Variants of a minibinder against a four-helix bundle protein

The target is a four-helix bundle protein from the Patescibacteria group.

Target sequence: MNRSKKSFKLEDLSSYKISADLSNIIYRLVKEWTFLDQKTVGLQWIRSTDSIAANIAEGFGRFHKKDKIKFFYNARASVYESAHWAKVTKERELLSEEDYKIIMKLIQKLPKELNFLIKFTNINLTI

Starting binder sequence: GEEALQAMMYEIAKATVKKYEPEILTDPEFFDDPELGDDQDQADKEEFRGNMLVMAYAQAMKELKRAFGLPDDSKDQ

The predicted pose of the binder on its target:
């Protein structure tokens, strides 16, 4: 056993791994769209999706309880916006039914991941 | 040394997880989302136990560094 390797990082959180994977999937999809779709729906979808992982990272890095929770709630709000754009892209036929199902399965995991971060932060920290 | 300190923080994190996991892992209200629907995959309790360990370890380390005036990578205001 290597005792010096018992360190834990942001990348070990399932919430961060899921949101980062989602960001990569959505970027790869939007990259193949026409310029009009990229500049309209694509821009909004990438921004909202990337905000999920970014806000998790910010909350993880903060020291104080209220700061952490604020960023985790922001991440949660971004999940709902990303879900909105997923539905818009499906309705505009920019997203196959198969890809939509894969994306929504990941999106549907994120609220519980973020509720967990918020709850654990609330009970573990006093300031 | 460094290894002893990391081992101490790891033990603190494990104690924190043991203290709080019963409350967290048994509360279905924090795992449901009425707007996006229920996740059909059941939560993996071992995965969330691991997530608690990550969060508890990181916080213990930040608290230690602040208490002793050591350099800290945390993003504070």
């Amino acid at each position: 056993m290597n005792r010096s390797k018992k360190s834990f990082k942001l990348e070990d959180l399932s919430s961060y791994k899921i949101s980062a994977d989602l960001s990569n999937i959505i970027y790869r999809l939007v990259k193949e769209w026409t310029f009009l779709d990229q500049k309209t729906v694509g821009l909004q979808w990438i921004r909202s999706t990337d905000s999920i992982a970014a806000n998790i990272a910010e909350g993880f890095g903060r020291f104080h309880k209220k700061d952490k929770i604020k960023f985790f709630y922001n991440a949660r709000a971004s999940v709902y916006e990303s879900a909105h754009w997923a539905k818009v892209t499906k309705e505009r036929e920019l997203l196959s039914e198969e890809d939509y199902k894969i994306i929504m399965k990941l999106i549907q995991k994120l609220p519980k991941e973020l509720n967990f971060l918020i709850k654990f932060t609330n009970i573990n920290l006093t300031i | 040394g460094e290894e002893a300190l990391q081992a101490m923080m790891y033990e603190i994190a494990k104690a924190t997880v043991k203290k709080y996991e019963p409350e967290i892992l048994t509360d279905p209200e924090f795992f449901d989302d009425p707007e996006l629907g229920d996740d059909q995959d059941q939560a993996d309790k071992e995965e969330f136990r691991g997530n608690m360990l990550v969060m508890a370890y990181a916080q213990a380390m930040k608290e230690l560094k602040r208490a002793f005036g050591l350099p800290d990578d945390s993003k504070d205001q």

All structures and binding effects described here are computed, and none has been measured.

The first step puts asparagine in place of binder Glu3, a first-helix residue with no lasting target contact. The variant scores far below the starting design, which remains the reference, the best design so far. It cannot be placed reliably on the target, and the contacts do not explain why.

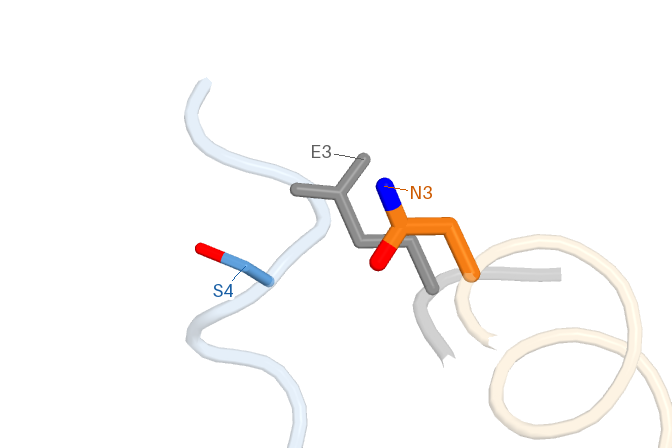
Asparagine in place of Glu3, overlaid on the reference pose near target Ser4, with the old side chain gray, the new one orange and the target blue. In every panel, a dashed line is a polar contact in that particular model; the text counts only contacts that most of the models share.

Leucine next replaces Lys75, which sits in the binder's tail, forming a salt bridge with target Glu58 and backbone hydrogen bonds to Gly61 and Arg62. Predicted binding is about unchanged, and the reference stays. Leucine keeps none of these links, suggesting that they contribute little.

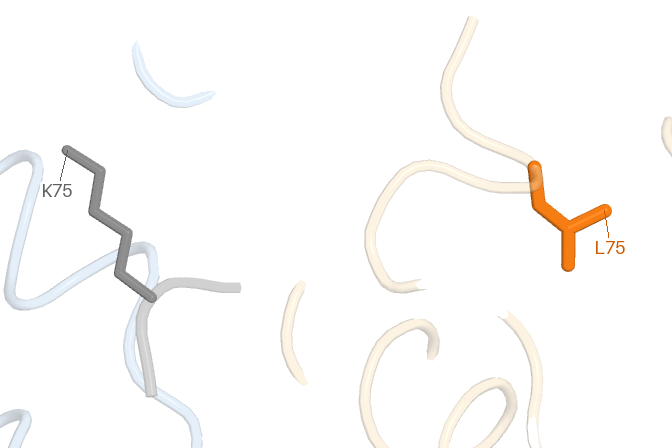
Leucine in place of Lys75, with the old binder overlaid on the new pose.

Asn51, in the binder's second helix, hydrogen-bonds to target Ser14 and touches Leu13 and Phe116. Aspartate in its place scores level with the reference and is not kept. Similar in shape, it preserves those contacts, which may explain why its charge is tolerated near target Glu113.

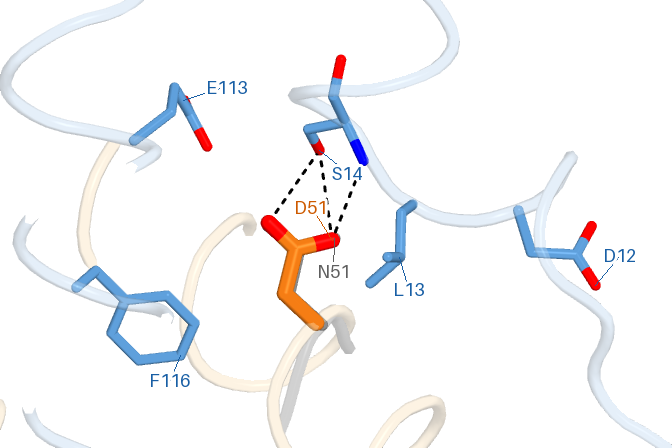
Aspartate in place of Asn51, beside target Leu13, Ser14, Glu113 and Phe116.

Another step combines isoleucine in place of Asn51 with methionine in place of Asp76, a tail residue bonded to the backbone of target Phe63. The pair is predicted to impair binding severely, leaving no dependable pose. Isoleucine's side chain cannot hydrogen-bond to target Ser14, a plausible cause, although neither mutation is tested alone.

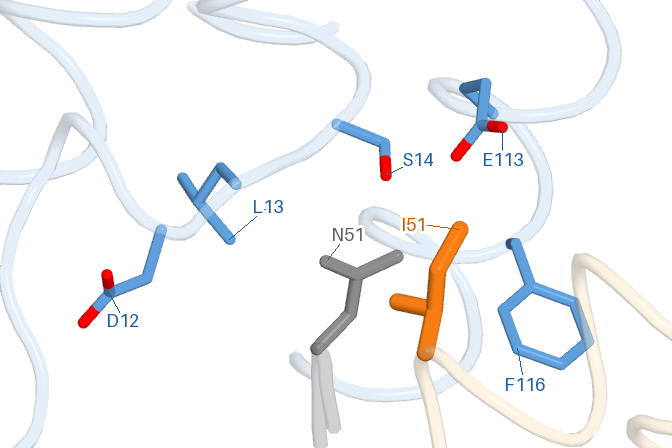
Isoleucine in place of Asn51, with target Leu13, Ser14 and Phe116.

Phenylalanine then replaces Gln59, a second-helix residue that hydrogen-bonds to the backbone of target Phe63 and touches Leu125. This is expected to hurt greatly. No convincing complex emerges, perhaps because the ring adds bulk while removing the backbone's polar partner.

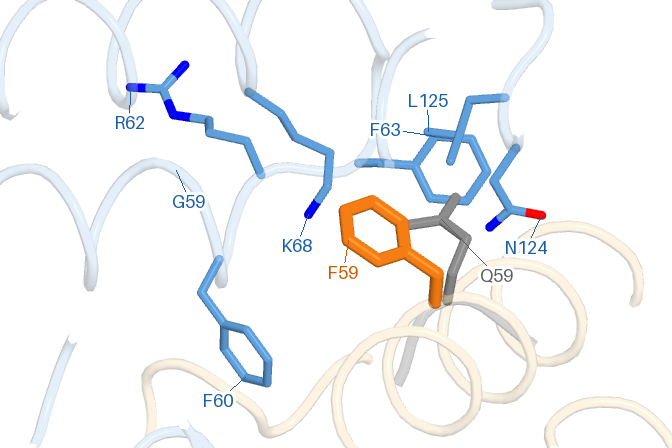
Phenylalanine in place of Gln59, overlaid on the reference pose near target Phe63, Lys68 and Leu125.

The same mutation is now paired with alanine in place of Arg66, which rests on target Phe63 from farther along the helix. The variant scores below the reference, though less drastically. The new ring meets target Lys68, Phe120, Thr121, Asn124 and Leu125, while alanine makes no stable contact. The added packing apparently fails to repay the lost links to target Phe63.

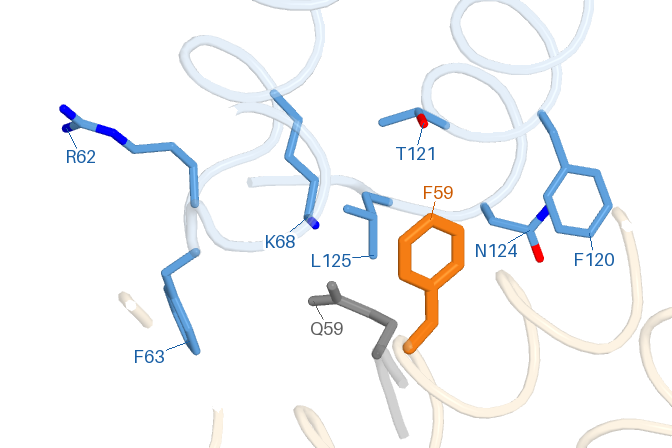
Phenylalanine in place of Gln59, among target Phe63, Lys68, Phe120 and Leu125.

Aspartate takes the place of Ser74, a tail residue that only grazes target Gly61 and Phe63. It is expected neither to help nor to hurt, and the reference stands. The aspartate finds no lasting partner, and there was probably little to lose here.

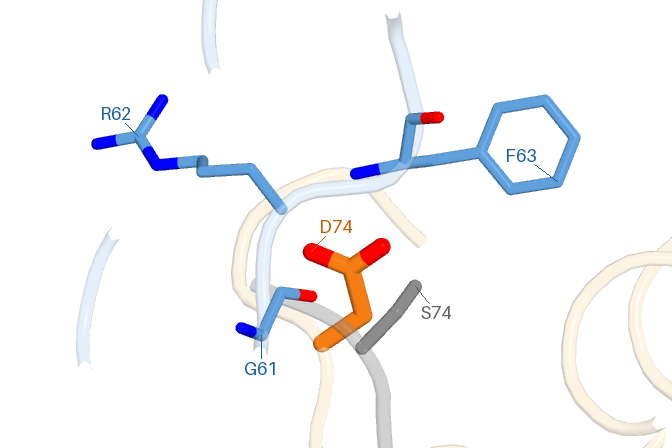
Aspartate in place of Ser74, near target Gly61, Arg62 and Phe63.

That tail mutation returns alongside alanine in place of Asn51, the partner of target Ser14. Together they are predicted to diminish binding sharply, and the pose becomes uncertain. Since the tail mutation is neutral alone, suspicion falls on alanine, which, like isoleucine, lacks a hydrogen-bonding side chain.

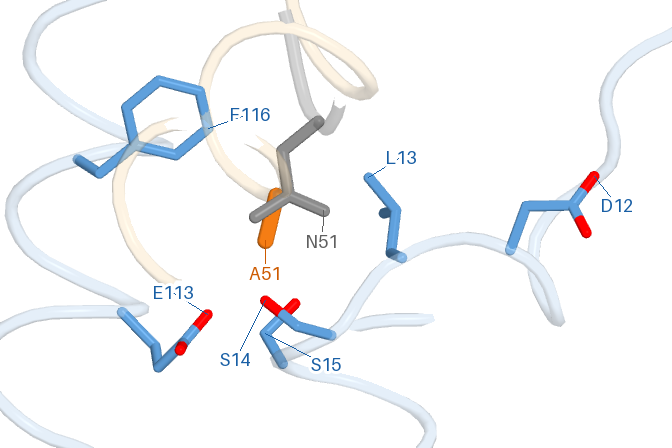
Alanine in place of Asn51, overlaid on the reference pose near target Leu13, Ser14 and Phe116.

In the binder's first helix, Ile24 lies against target Phe116, Phe120 and Ile123. Tyrosine in its place scores below the reference. It retains those neighbors, reaches target Lys119 and bonds to the backbone of Phe120, but binder Tyr20 loses its own contact with that phenylalanine. The large, rigid ring may disturb the surrounding fit.

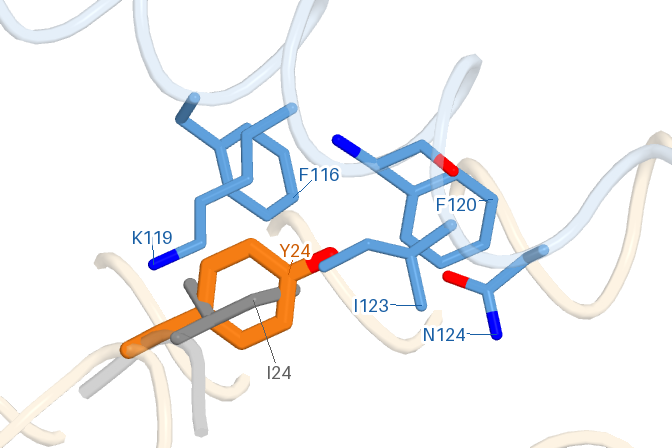
Tyrosine in place of Ile24, against target Phe116, Lys119, Phe120 and Ile123.

Alanine next replaces Met9, a first-helix residue without a persistent target contact. The mutation is predicted to boost binding greatly, and this variant becomes the reference. Alanine does not engage the target either, but the binder's central loop changes its contacts: Glu29 and Phe30 gain hydrogen bonds to target Asn115 and Lys112, respectively, while binder Asp33 leaves target Tyr80. The benefit is presumably indirect, perhaps arising from alanine's preference for helices or from altered packing within the binder.

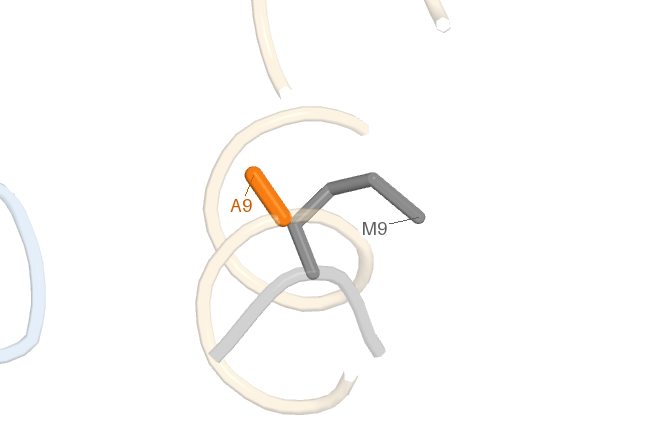
Alanine in place of Met9, with no target residue near enough to show.

With Ala9 carried forward, glutamine replaces Met55 and asparagine replaces Asp76. From the second helix, Met55 nestles among target Leu13, Phe60, Phe72, Leu117 and Phe120, while Asp76 now hydrogen-bonds to target His64. The variant scores far below the reference. The binder shifts, its Gln55 touching target Leu13 and Phe116 and bonding to Ser14, and its Asn76 going unpartnered. A polar amide probably suits the hydrophobic pocket poorly, though the two effects are not separated.

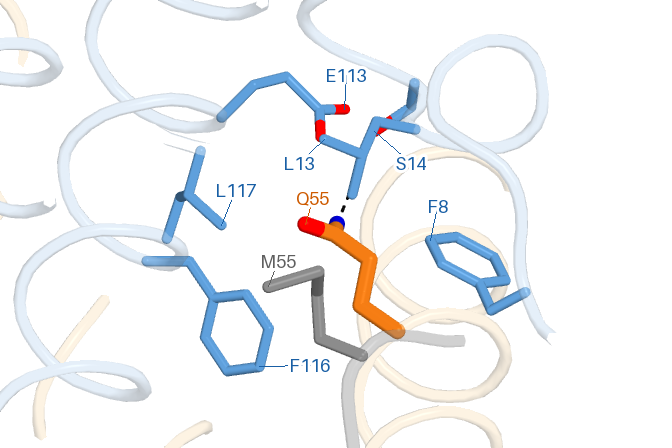
Glutamine in place of Met55 near target Leu13, Ser14 and Phe116, with the old binder overlaid on the new pose.

A single mutation then puts tyrosine in place of Asp76, the partner of target His64. Predicted binding hardly moves, so the reference is retained. Tyrosine holds no target contact, which suggests that the hydrogen bond is dispensable and points further toward Gln55 as the previous step's problem.

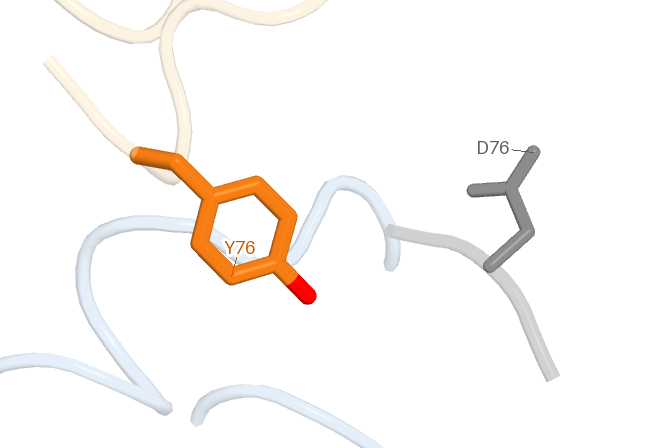
Tyrosine in place of Asp76, with the old binder overlaid on the new pose.

Aspartate in place of Lys75 reverses the charge of a residue that pairs with target Glu58, touches Arg62 and shares backbone hydrogen bonds with Gly61 and Phe63. The variant scores on a par with the reference and is set aside. Of those contacts only the one with target Arg62 survives, again implying that the tail contributes little.

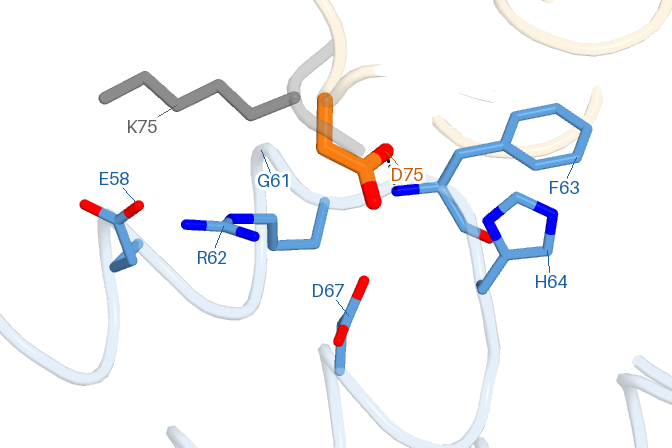
Aspartate in place of Lys75, near target Glu58, Gly61, Arg62 and Phe63.

The binder's terminal Gln77 touches target Arg62 and Asp67, bonding to the latter through its backbone. Lysine in its place leaves predicted binding much the same and is not adopted. Both contacts disappear, as might happen at little cost in a mobile chain end.

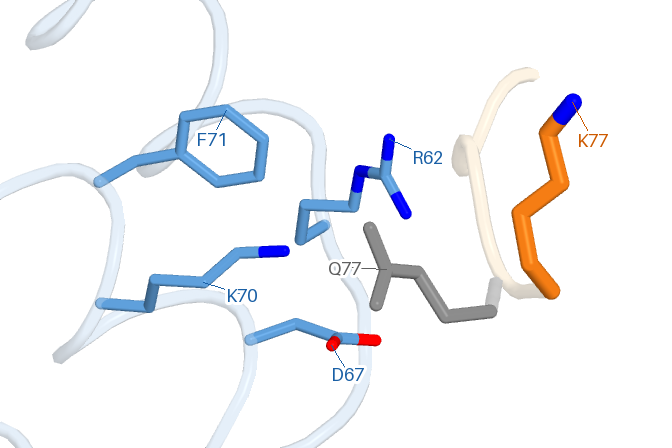
Lysine in place of Gln77, near target Arg62 and Asp67.

Glutamate then replaces Tyr10, which leans on target Lys6 and Phe8 from the first helix. No appreciable change in binding is expected, and the reference holds. Glutamate still touches target Phe8 and forms a salt bridge with Lys6, possibly offsetting the loss of the aromatic ring.

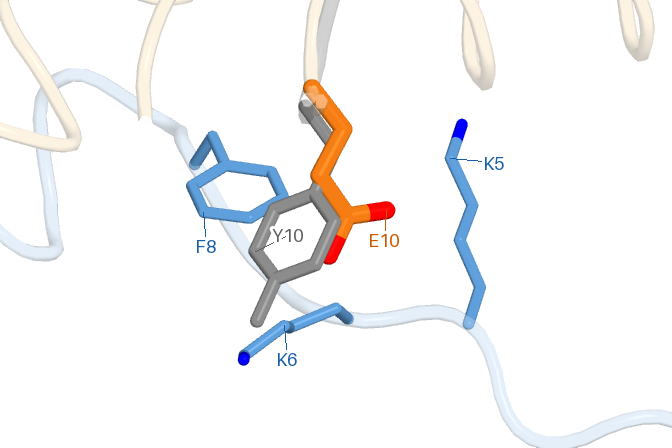
Glutamate in place of Tyr10, beside target Lys5, Lys6 and Phe8.

The next step puts methionine in place of Ile24 and leucine in place of Asp44. In this reference, Ile24 touches target Phe116, Lys119 and Ile123, while Asp44, in the second helix, just brushes target Lys112. The pair is predicted to improve binding, and both mutations enter the reference. Met24 adds target Phe120 to the existing contacts, binder Leu25 and Phe31 settle against target Phe116, and binder Leu44 remains marginal. Flexible methionine may fit where tyrosine's ring does not, but neither mutation can be credited alone.

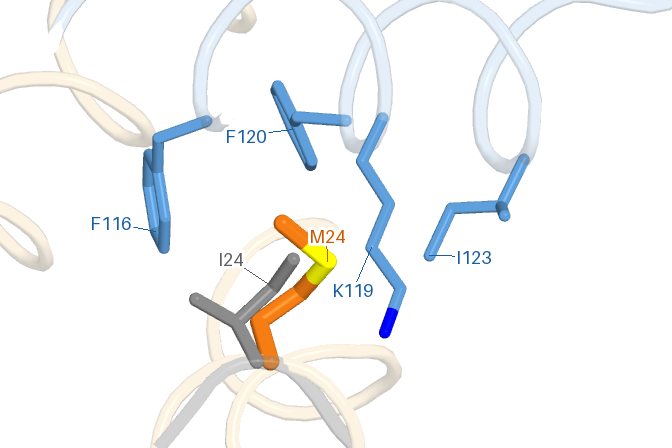
Methionine in place of Ile24, against target Phe116, Lys119, Phe120 and Ile123.

Methionines now replace both Val54 and Gln59 in the second helix. The valine touches target Phe8, Asp12, Leu13 and Phe60, and the glutamine still bonds to the backbone of target Phe63. This combination is expected to hurt and is dropped. Met54 loses target Phe60, while Met59 touches target Phe63 and Leu125 without the hydrogen bond. Either loss could be responsible.

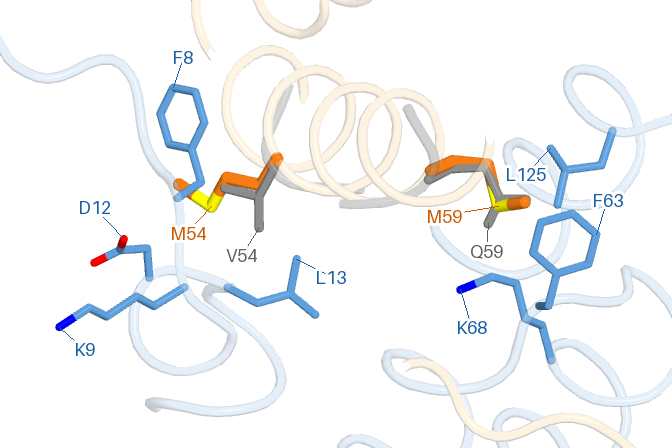
Methionines in place of Val54 and Gln59, with target Phe8, Leu13, Phe63 and Leu125.

The best design overall carries alanine in place of Met9, methionine in place of Ile24 and leucine in place of Asp44. It scores far above the start, and its interface is modelled with confidence.

Final binder sequence: GEEALQAMAYEIAKATVKKYEPEMLTDPEFFDDPELGDDQDQALKEEFRGNMLVMAYAQAMKELKRAFGLPDDSKDQ

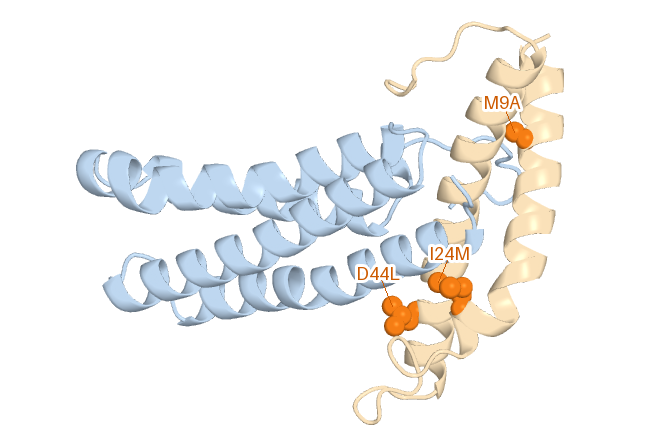
The final complex, with the target pale blue, the binder pale orange and the side chains that differ from the start as orange spheres.

The predictions favor a binder that covers this target's hydrophobic surface with well-fitted side chains. Binder Met55 occupies the pocket lined by target Leu13, Phe60, Phe72, Leu117 and Phe120, with the binder's compact Val54 alongside. Binder Tyr20, Met24, Phe30, Phe48 and Met52 cover the patch around target Phe116, Phe120 and Ile123, and position 24 fares better with an aliphatic side chain than with tyrosine. Away from the interface, alanine is strongly preferred to methionine at binder position 9.

The predictions also favor two polar anchors: asparagine or aspartate at binder position 51 for target Ser14, and glutamine at position 59 for the backbone of target Phe63. Every variant that makes either anchor nonpolar scores lower, as do those with glutamine at binder position 55 or asparagine at position 3, so these are the changes to avoid. Single mutations in the binder's tail, at positions 74 to 77, make little predicted difference, even when they remove salt bridges or hydrogen bonds.